The target is a BrnT family toxin.

Target sequence: MKREILIEWDRKSSDHIYRHNISEKEVENVVNGRILIRNTSRKEEKLKEVIGESYERILFIVLKLYGNRYKVITARDATRAEKRLYMKRGK

Starting antibody Fv, with heavy (H:) and light (L:) chains each numbered sequentially: VH: QVQLVQSGAEVKKPGASVKVSCKAFGYTFTRFSLHWVRQAPGQGLEWVGWINPKNGKTNYAQKFQGRVTMTRDTSISTAYMELSRLRSDDTAVYYCARESRSLNSPAIWGQGTMVTVSS VL: DIQMTQSPSSVSASVGDRVTIACRASESVYFLLNWYQQRPGKAPQLLIYAMGARASGVPSRFSGSGSGTDFTLTINSLQPEDFATYYCQQYFDVPETFGGGTKLEIK

Backbone model:
């Protein structure tokens, strides 16, 4: 069984995605599908950047691990450059 | 040529209400959330809230809860902010600002609407 | 509410100088920090987003850095058109609070 990214939703995470017309289901589809992961340390914050797809929508999502679950720090549509990177590496 | 055009200056008495409009041009209105930010004369910027025009969902700063209502009319690509029970310290320039698709930040600002509350 | 503290409140500098403006958040906002430039009588304009990314058309002399609670805006080789007030803003949580501003005056 492959490792699964488990999301803990709270008010902040939900507010972030709803503001950009992103649903929790879209985020969960992305993180549990084919993803490109970039482990980015922004100083001491140790964040995981995820690029992935839900029904042809390519999202950029930032996660932080809390125990055995992740919280969404922010999410948005991927930029053109990020989409190109995802499509290239998704082979 | 994305542009936000706001309604003209208003002068109100304490206790009244004001409704400021923000008409969007050059993009699909429902795809981007709009923020409202105010600035009292000689003061800094103060966040009022945001509206998602696709579904009408809003989020307001707590100090404005119960006095502010943000709405939109998607048929004319226009957002509104109504502030009731006005006080003299509500005198400010009120800005609408659109998020950028890939920035998660207010990037395009209206010209501002001066609202003056005086007896 | 997350409080944003800017310092200094004003600074006088000469053309060609390097200016640094600080912004501190009362709790971590990660990298979710903007910088705006506001010229007198004008609406604010987005300068820096996501802590260090320049908005379209912003000259390379503007840079942002930091993370968590401590952030800086640096202007290298100050130009006459940089005379303005600068604001930081966090967008991690509502209300999406602004700093109190830093007025940059050209000597």
């Amino acid at each position: 069984m492959k490792r699964e990214i488990l999301i803990e939703w709270d008010r902040k995470s939900s507010d972030h995605i709803y503001r950009h017309n992103i649903s929790e289901k879209e985020v969960e589809n992305v993180v549990n599908g084919r993803i490109l992961i970039r482990n980015t340390s922004r100083k001491e914050e140790k964040l995981k950047e995820v690029i992935g797809e839900s029904y042809e929508r390519i999202l950029f999502i930032v996660l932080k691990l809390y125990g055995n679950r992740y919280k969404v720090i922010t999410a948005r549509d991927a930029t053109r450059a990020e989409k190109r990177l995802y499509m290239k590496r998704g082979k | 040529q994305v542009q936000l055009v706001q309604s003209g200056a208003e002068v109100k008495k304490p206790g009244a209400s004001v409704k400021v409009s923000c008409k969007a041009f050059g993009y699909t209105f429902t795809r981007f959330s709009l923020h409202w930010v105010r600035q009292a004369p000689g003061q800094g910027l103060e966040w009022v809230g945001w509206i998602n025009p696709k579904n009408g969902k809003t989020n307001y700063a707590q100090k404005f809860q119960g006095r502010v209502t943000m709405t939109r009319d998607t048929s004319i690509s226009t957002a509104y902010m109504e502030l009731s029970r006005l006080r003299s310290d509500d005198t400010a320039v009120y800005y609408c600002a659109r998020e950028s698709r890939s920035l998660n930040s207010p990037a395009i600002w209206g010209q501002g609407t001066m609202v003056t509350v005086s007896s | 509410d997350i409080q944003m503290t800017q310092s200094p409140s004003s600074v006088s500098a000469s053309v060609g100088d390097r200016v640094t403006i600080a912004c501190r958040a009362s709790e971590s906002v990660y990298f979710l920090l903007n910088w705006y430039q506001q010229r007198p009588g004008k609406a604010p304009q987005l300068l820096i987003y996501a802590m260090g990314a320049r908005a379209s058309g912003v000259p390379s002399r503007f840079s942002g850095s930091g993370s968590g609670t401590d952030f800086t805006l640096t202007i290298n080789s100050l130009q006459p058109e940089d005379f303005a007030t600068y604001y930081c803003q966090q967008y991690f949580d509502v209300p999406e609070t602004f700093g109190g501003g830093t007025k940059l005056e050209i000597k």

Structures and outcomes alike are computed: a prediction, not an assay, decides each verdict.

As far as predicted binding goes, H:Lys57Tyr is neutral. In CDR-H2, the lysine rests against target Tyr18, and the tyrosine does the same. The aromatic ring finds no additional partner, and the starting design remains the parent.

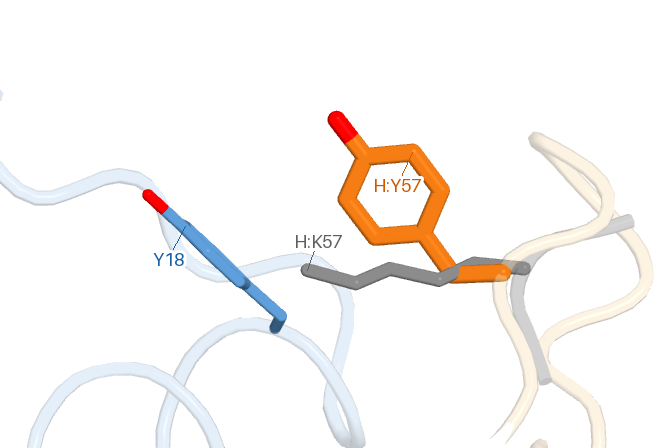
H:Lys57Tyr beside target Tyr18, with the old side chain gray, the new one orange and the target blue. In every panel, a dashed line is a polar contact in that particular model; the text goes by what most predictions agree on, which may be fewer bonds.

Together, L:Tyr30Trp and L:Leu32Met are predicted to make the antibody bind far worse. In the parent's CDR-L1, L:Tyr30 lies against target Glu45, Leu47, Lys64 and Ile73 and hydrogen-bonds to Tyr66, while L:Leu32 touches target Thr74. Neither replacement can be placed reliably. Tryptophan may be too bulky here, but its effect cannot be separated from methionine's, and both are discarded.

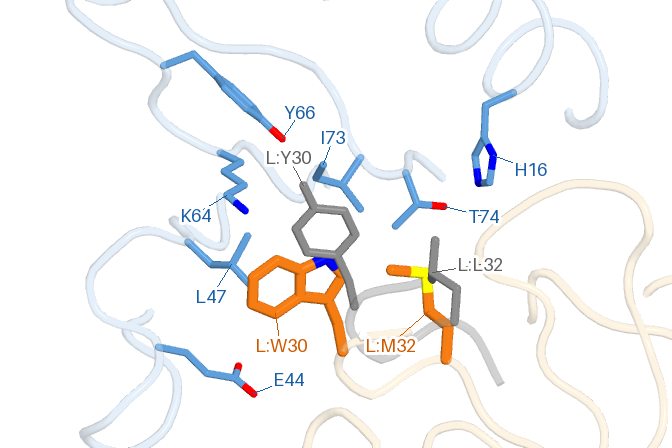
L:Tyr30Trp and L:Leu32Met near target Leu47, Lys64, Tyr66, Ile73 and Thr74.

If we introduce H:Asn104Thr, we can expect looser binding. The CDR-H3 asparagine hydrogen-bonds to target His20 and Thr74 and fits against His20 and Arg76. Threonine keeps only the packing with His20, and H:Glu99 loses its packing with target Arg19. The shorter, branched side chain probably cannot reach the amide's partners, and asparagine stays.

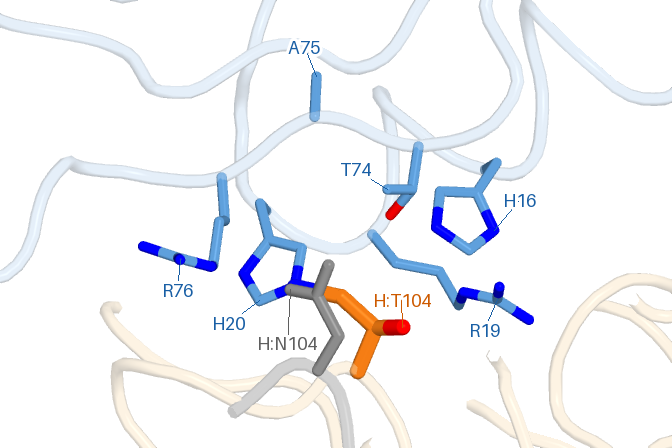
H:Asn104Thr with target Arg19, His20, Thr74 and Arg76.

With H:Asn104Leu and H:Ala107Asp, modelled binding is down against the parent. Leucine, similar in shape to asparagine, still meets target His20 and Arg76 but cannot make the side-chain hydrogen bonds. Position H:107, also in CDR-H3, has no lasting target contact either way, while H:Arg101 now sits near the like charge of target Arg57. The lost bonds are a plausible cause, though neither edit is isolated. Both are dropped.

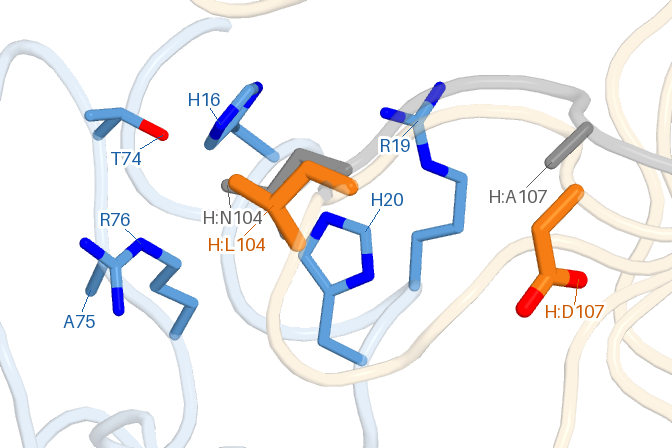
H:Asn104Leu and H:Ala107Asp, shown with target His20, Thr74 and Arg76.

Carrying L:Phe31His, the antibody is computed to bind more weakly than the parent. The CDR-L1 phenylalanine contacts target Arg42, Leu47 and Val62, whereas histidine reaches only Val62. The hydrogen bond from L:Tyr30 to target Tyr66 also disappears, and H:Arg101 again approaches target Arg57. This partly hydrophobic patch seems to prefer the larger, nonpolar ring, which is retained.

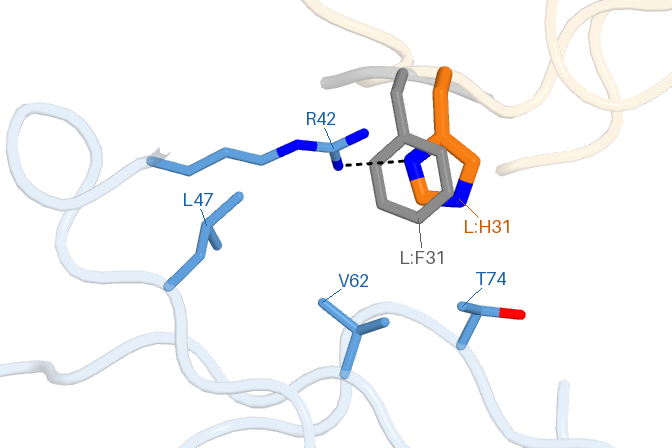
L:Phe31His among target Arg42, Leu47, Val62 and Thr74.

Predicted binding for H:Asn55Asp with H:Ser102Thr is better than the parent's. In CDR-H2, where asparagine has no stable contact, aspartate touches target Tyr18 and hydrogen-bonds to it, as suits a carboxylate beside a phenol. In CDR-H3, threonine, larger by a methyl group, adds target Asp77 to serine's contact with Thr79.

Elsewhere, H:Asn52 settles against target Tyr18 and H:Lys57 forms a salt bridge with target Asp15, while H:Lys54 loses target Asn21 and L:Asp93 loses its bridge to target Arg11. Either edit could account for the gain, and both enter the new parent.

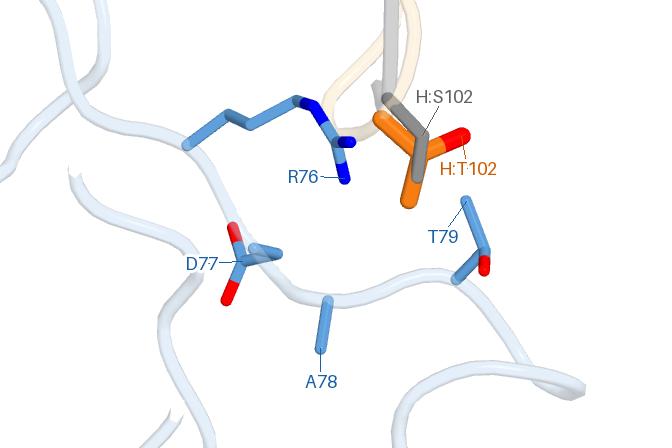
H:Ser102Thr beside target Arg76, Asp77, Ala78 and Thr79.

For predicted binding, the combination of H:Arg31Gly and H:Glu99Asn is neutral. In CDR-H1, a backbone hydrogen bond to target Asn21 fades to a glancing contact. In CDR-H3, glutamate forms a salt bridge with target Arg19 and a hydrogen bond with His20, whereas asparagine only grazes them.

H:Ser33 and H:His35 also stop packing against target Arg19, but L:Val94 begins to, and H:Trp50 gains target Tyr18. Either these shifts compensate or the glutamate contributes less than its contacts suggest. The parent is unchanged.

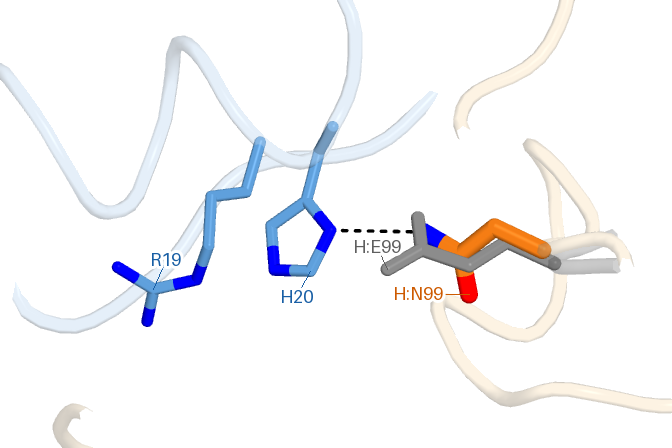
H:Glu99Asn with target Arg19 and His20.

L:Arg54Leu is expected to make the antibody bind no differently. Neither side chain at this CDR-L2 position engages the target consistently, which probably explains why removing the charge matters so little. The edit is not kept.

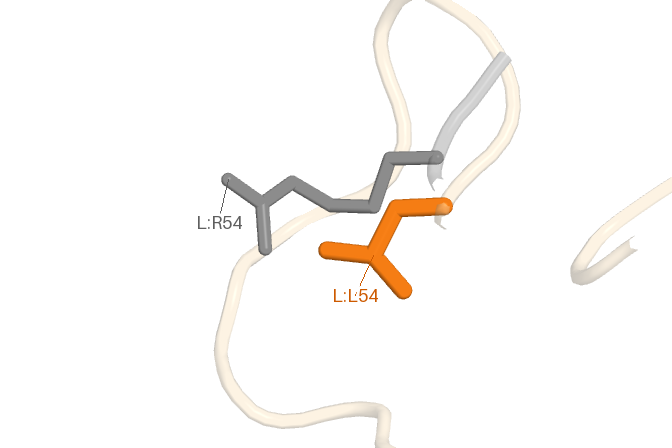
L:Arg54Leu, with no target residue near enough to draw.

Introducing H:Lys57Tyr with H:Ala107Asp gives tighter predicted binding. Tyrosine replaces lysine's salt bridge to target Asp15 with a hydrogen bond and packing, while staying against target Tyr18. H:Asp107, like the alanine, has no persistent target contact. H:Glu99 gains packing with target His20, and H:Thr102 loses target Thr79.

The tyrosine alone is neutral in the starting design, so the gain may depend on its new neighbour H:Asp55, on an indirect effect of H:Asp107, or on both. The pair is carried forward.

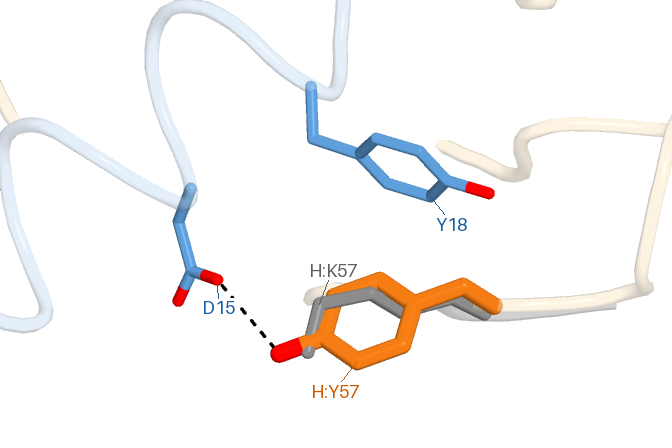
H:Lys57Tyr beside target Asp15 and Tyr18.

With H:Tyr57Trp and H:Asn104Ile, computed binding falls far below the parent's. Tryptophan keeps target Tyr18 but loses Asp15. Isoleucine lies against target His20, Thr74 and Arg76 without asparagine's hydrogen bonds, and H:Arg101 loses its backbone hydrogen bond and packing with target Asp77. Nonpolar bulk appears a poor substitute for these polar interactions, although each edit's share is unknown. Neither is kept.

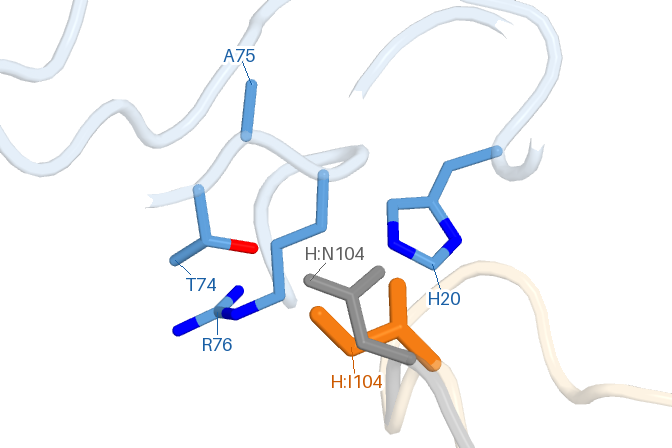
H:Asn104Ile among target His20, Thr74, Ala75 and Arg76.

Evaluated alone, H:Arg31Gly gives an antibody predicted to bind about as strongly as the parent. Arginine only brushes target Asn21 in this background, as does glycine. The long side chain seems to add little, and the parent stands.

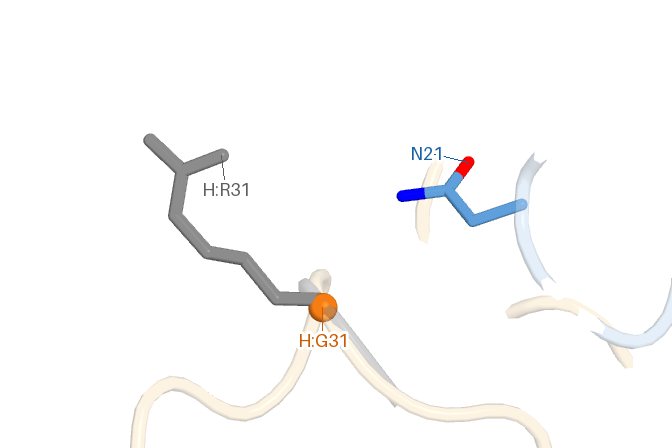
H:Arg31Gly near target Asn21.

Modelled binding for L:Tyr30Phe with L:Phe92Arg is about equal to the parent's. L:Phe30 loses the hydrogen bond to target Tyr66 but preserves the ring's contacts with Glu45, Leu47, Lys64 and Ile73. In CDR-L3, the arginine edit trades packing against target Lys12 for a backbone hydrogen bond to His16, and the L:Gly68 backbone gains one to target Glu45. The ring at L:30 thus seems more important than its hydroxyl, though the new bonds could mask a loss. The pair is not adopted.

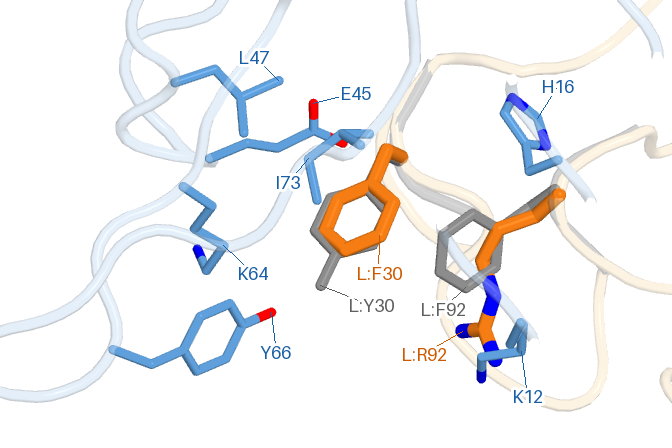
L:Tyr30Phe and L:Phe92Arg with target Lys12, His16, Leu47, Tyr66 and Ile73.

As far as predicted binding goes, L:Tyr30Asn is strongly detrimental. Asparagine merely skims target Glu44, Lys64 and Ile73, giving up both tyrosine's broad packing and its bond to target Tyr66. Since the phenylalanine variant tolerates losing that bond, the missing ring is the likelier cause. Tyrosine stays.

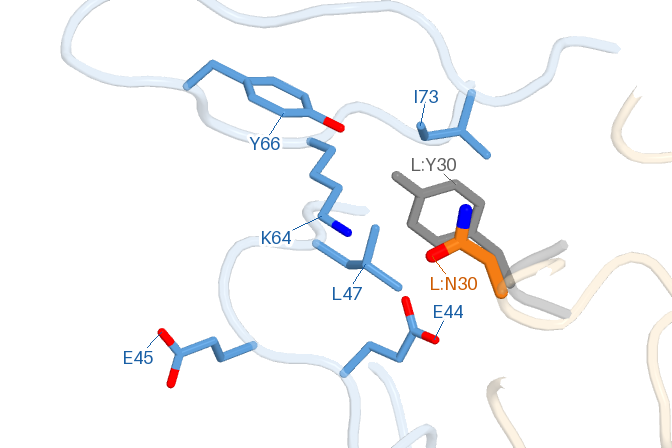
L:Tyr30Asn among target Glu44, Glu45, Leu47, Lys64, Tyr66 and Ile73.

H:Asp55Ser and H:Tyr57Glu together are predicted to leave the antibody binding much as before. Serine loses aspartate's hold on target Tyr18, and glutamate keeps Tyr18 but loses target Asp15. H:Asn52 also stops packing against that tyrosine. In return, H:Lys54 regains target Asn21 and the L:Phe92 backbone bonds to target His16. The contacts do not clearly explain why the losses cost so little, and the parent is retained.

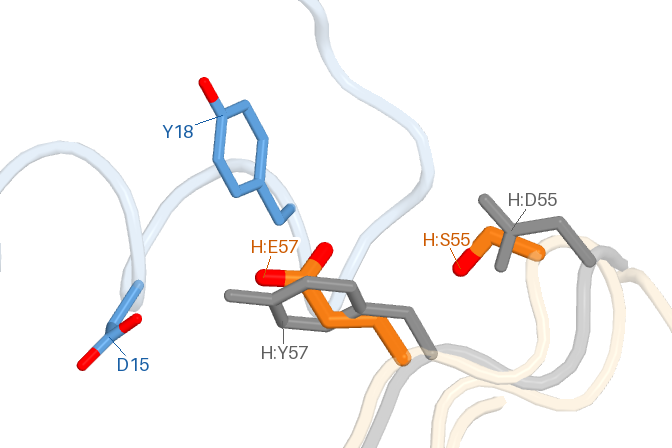
H:Asp55Ser and H:Tyr57Glu beside target Asp15 and Tyr18.

If we introduce H:Asn104His, the prediction is looser binding. Histidine fits against target His20, Thr74, Ala75 and Arg76, keeps the hydrogen bond to Thr74 and adds one to the Ala75 backbone. It lacks asparagine's bond to target His20, however. That particular bond, or the amide's compact shape, may matter more than extra contact. The edit is dropped.

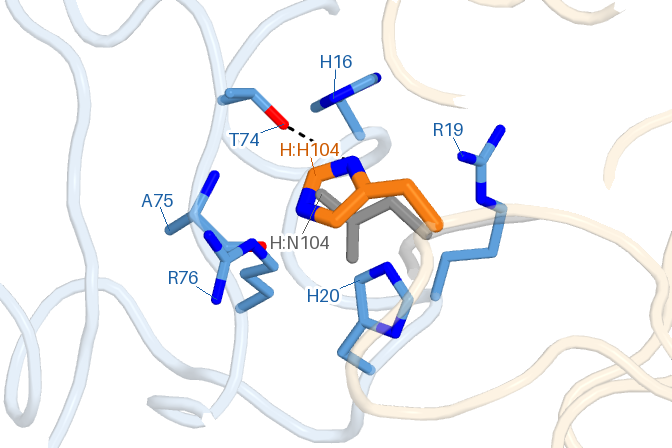
H:Asn104His with target His20, Thr74, Ala75 and Arg76.

With H:Glu99Val, computed binding is up against the parent. Valine gives up glutamate's salt bridge to target Arg19 and hydrogen bond to His20, and scarcely reaches the latter. Meanwhile H:Ser33 gains a hydrogen bond to target Asn21 but loses packing with Arg19, and H:Thr102 recovers target Thr79. H:Asn52 exchanges its packing with target Tyr18 and its bond to that residue's backbone for a bond to the side chain.

Stripping water from the glutamate may cost about as much as its bonds repay. Since the variant with uncharged asparagine is only neutral in an earlier parent, valine's shape or nonpolar character probably matters too. The edit is kept.

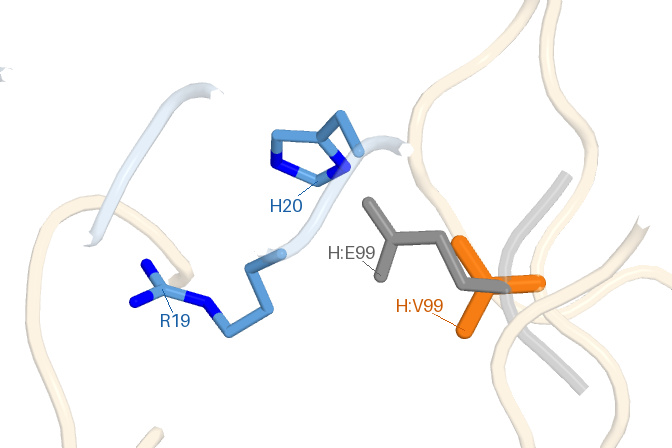
H:Glu99Val beside target Arg19 and His20.

The best design overall combines H:Asn55Asp, H:Lys57Tyr, H:Glu99Val, H:Ser102Thr and H:Ala107Asp. It is predicted to bind far better than the start, through a confidently modelled interface.

Final sequence: VH: QVQLVQSGAEVKKPGASVKVSCKAFGYTFTRFSLHWVRQAPGQGLEWVGWINPKDGYTNYAQKFQGRVTMTRDTSISTAYMELSRLRSDDTAVYYCARVSRTLNSPDIWGQGTMVTVSS VL: DIQMTQSPSSVSASVGDRVTIACRASESVYFLLNWYQQRPGKAPQLLIYAMGARASGVPSRFSGSGSGTDFTLTINSLQPEDFATYYCQQYFDVPETFGGGTKLEIK

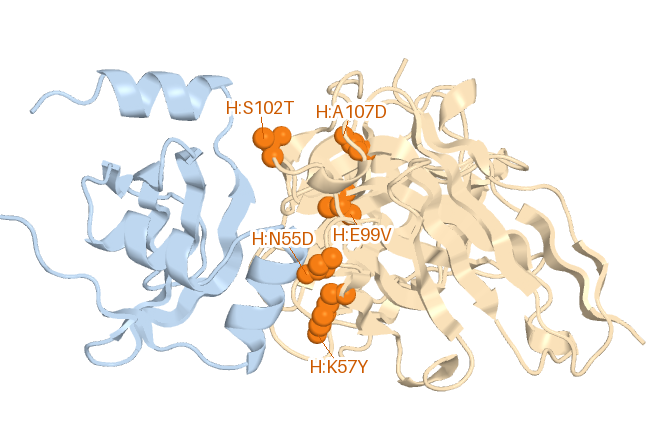
The final complex, with the target pale blue, the antibody pale orange and the side chains that differ from the start as orange spheres.

The predictions favor a binder that surrounds the target's helical Tyr18, Arg19 and His20. H:Trp50 and H:Tyr57 supply aromatic packing for target Tyr18, and H:Asn52 and H:Asp55 supply hydrogen bonds, although H:55 and H:57 tolerate some change. Target Arg19 is held by H:Trp50, L:Val94, CDR-L3 backbone groups and a salt bridge from L:Glu96, with valine preferred to a second acid at H:99. Beside target His20, the favored residue is asparagine at H:104; every variant with threonine, leucine, isoleucine or histidine there fares worse.

Along the target's strands, the predictions favor a tyrosine or phenylalanine ring at L:30 near Ile73 and phenylalanine at L:31 near Val62. H:Arg101 and H:Thr102 engage target Asp77, and L:Asp93 pairs with target Lys12. The changes to avoid are smaller polar replacements for the CDR-L1 rings, the pairing of L:Trp30 with L:Met32, and trading the H:104 amide for more packing.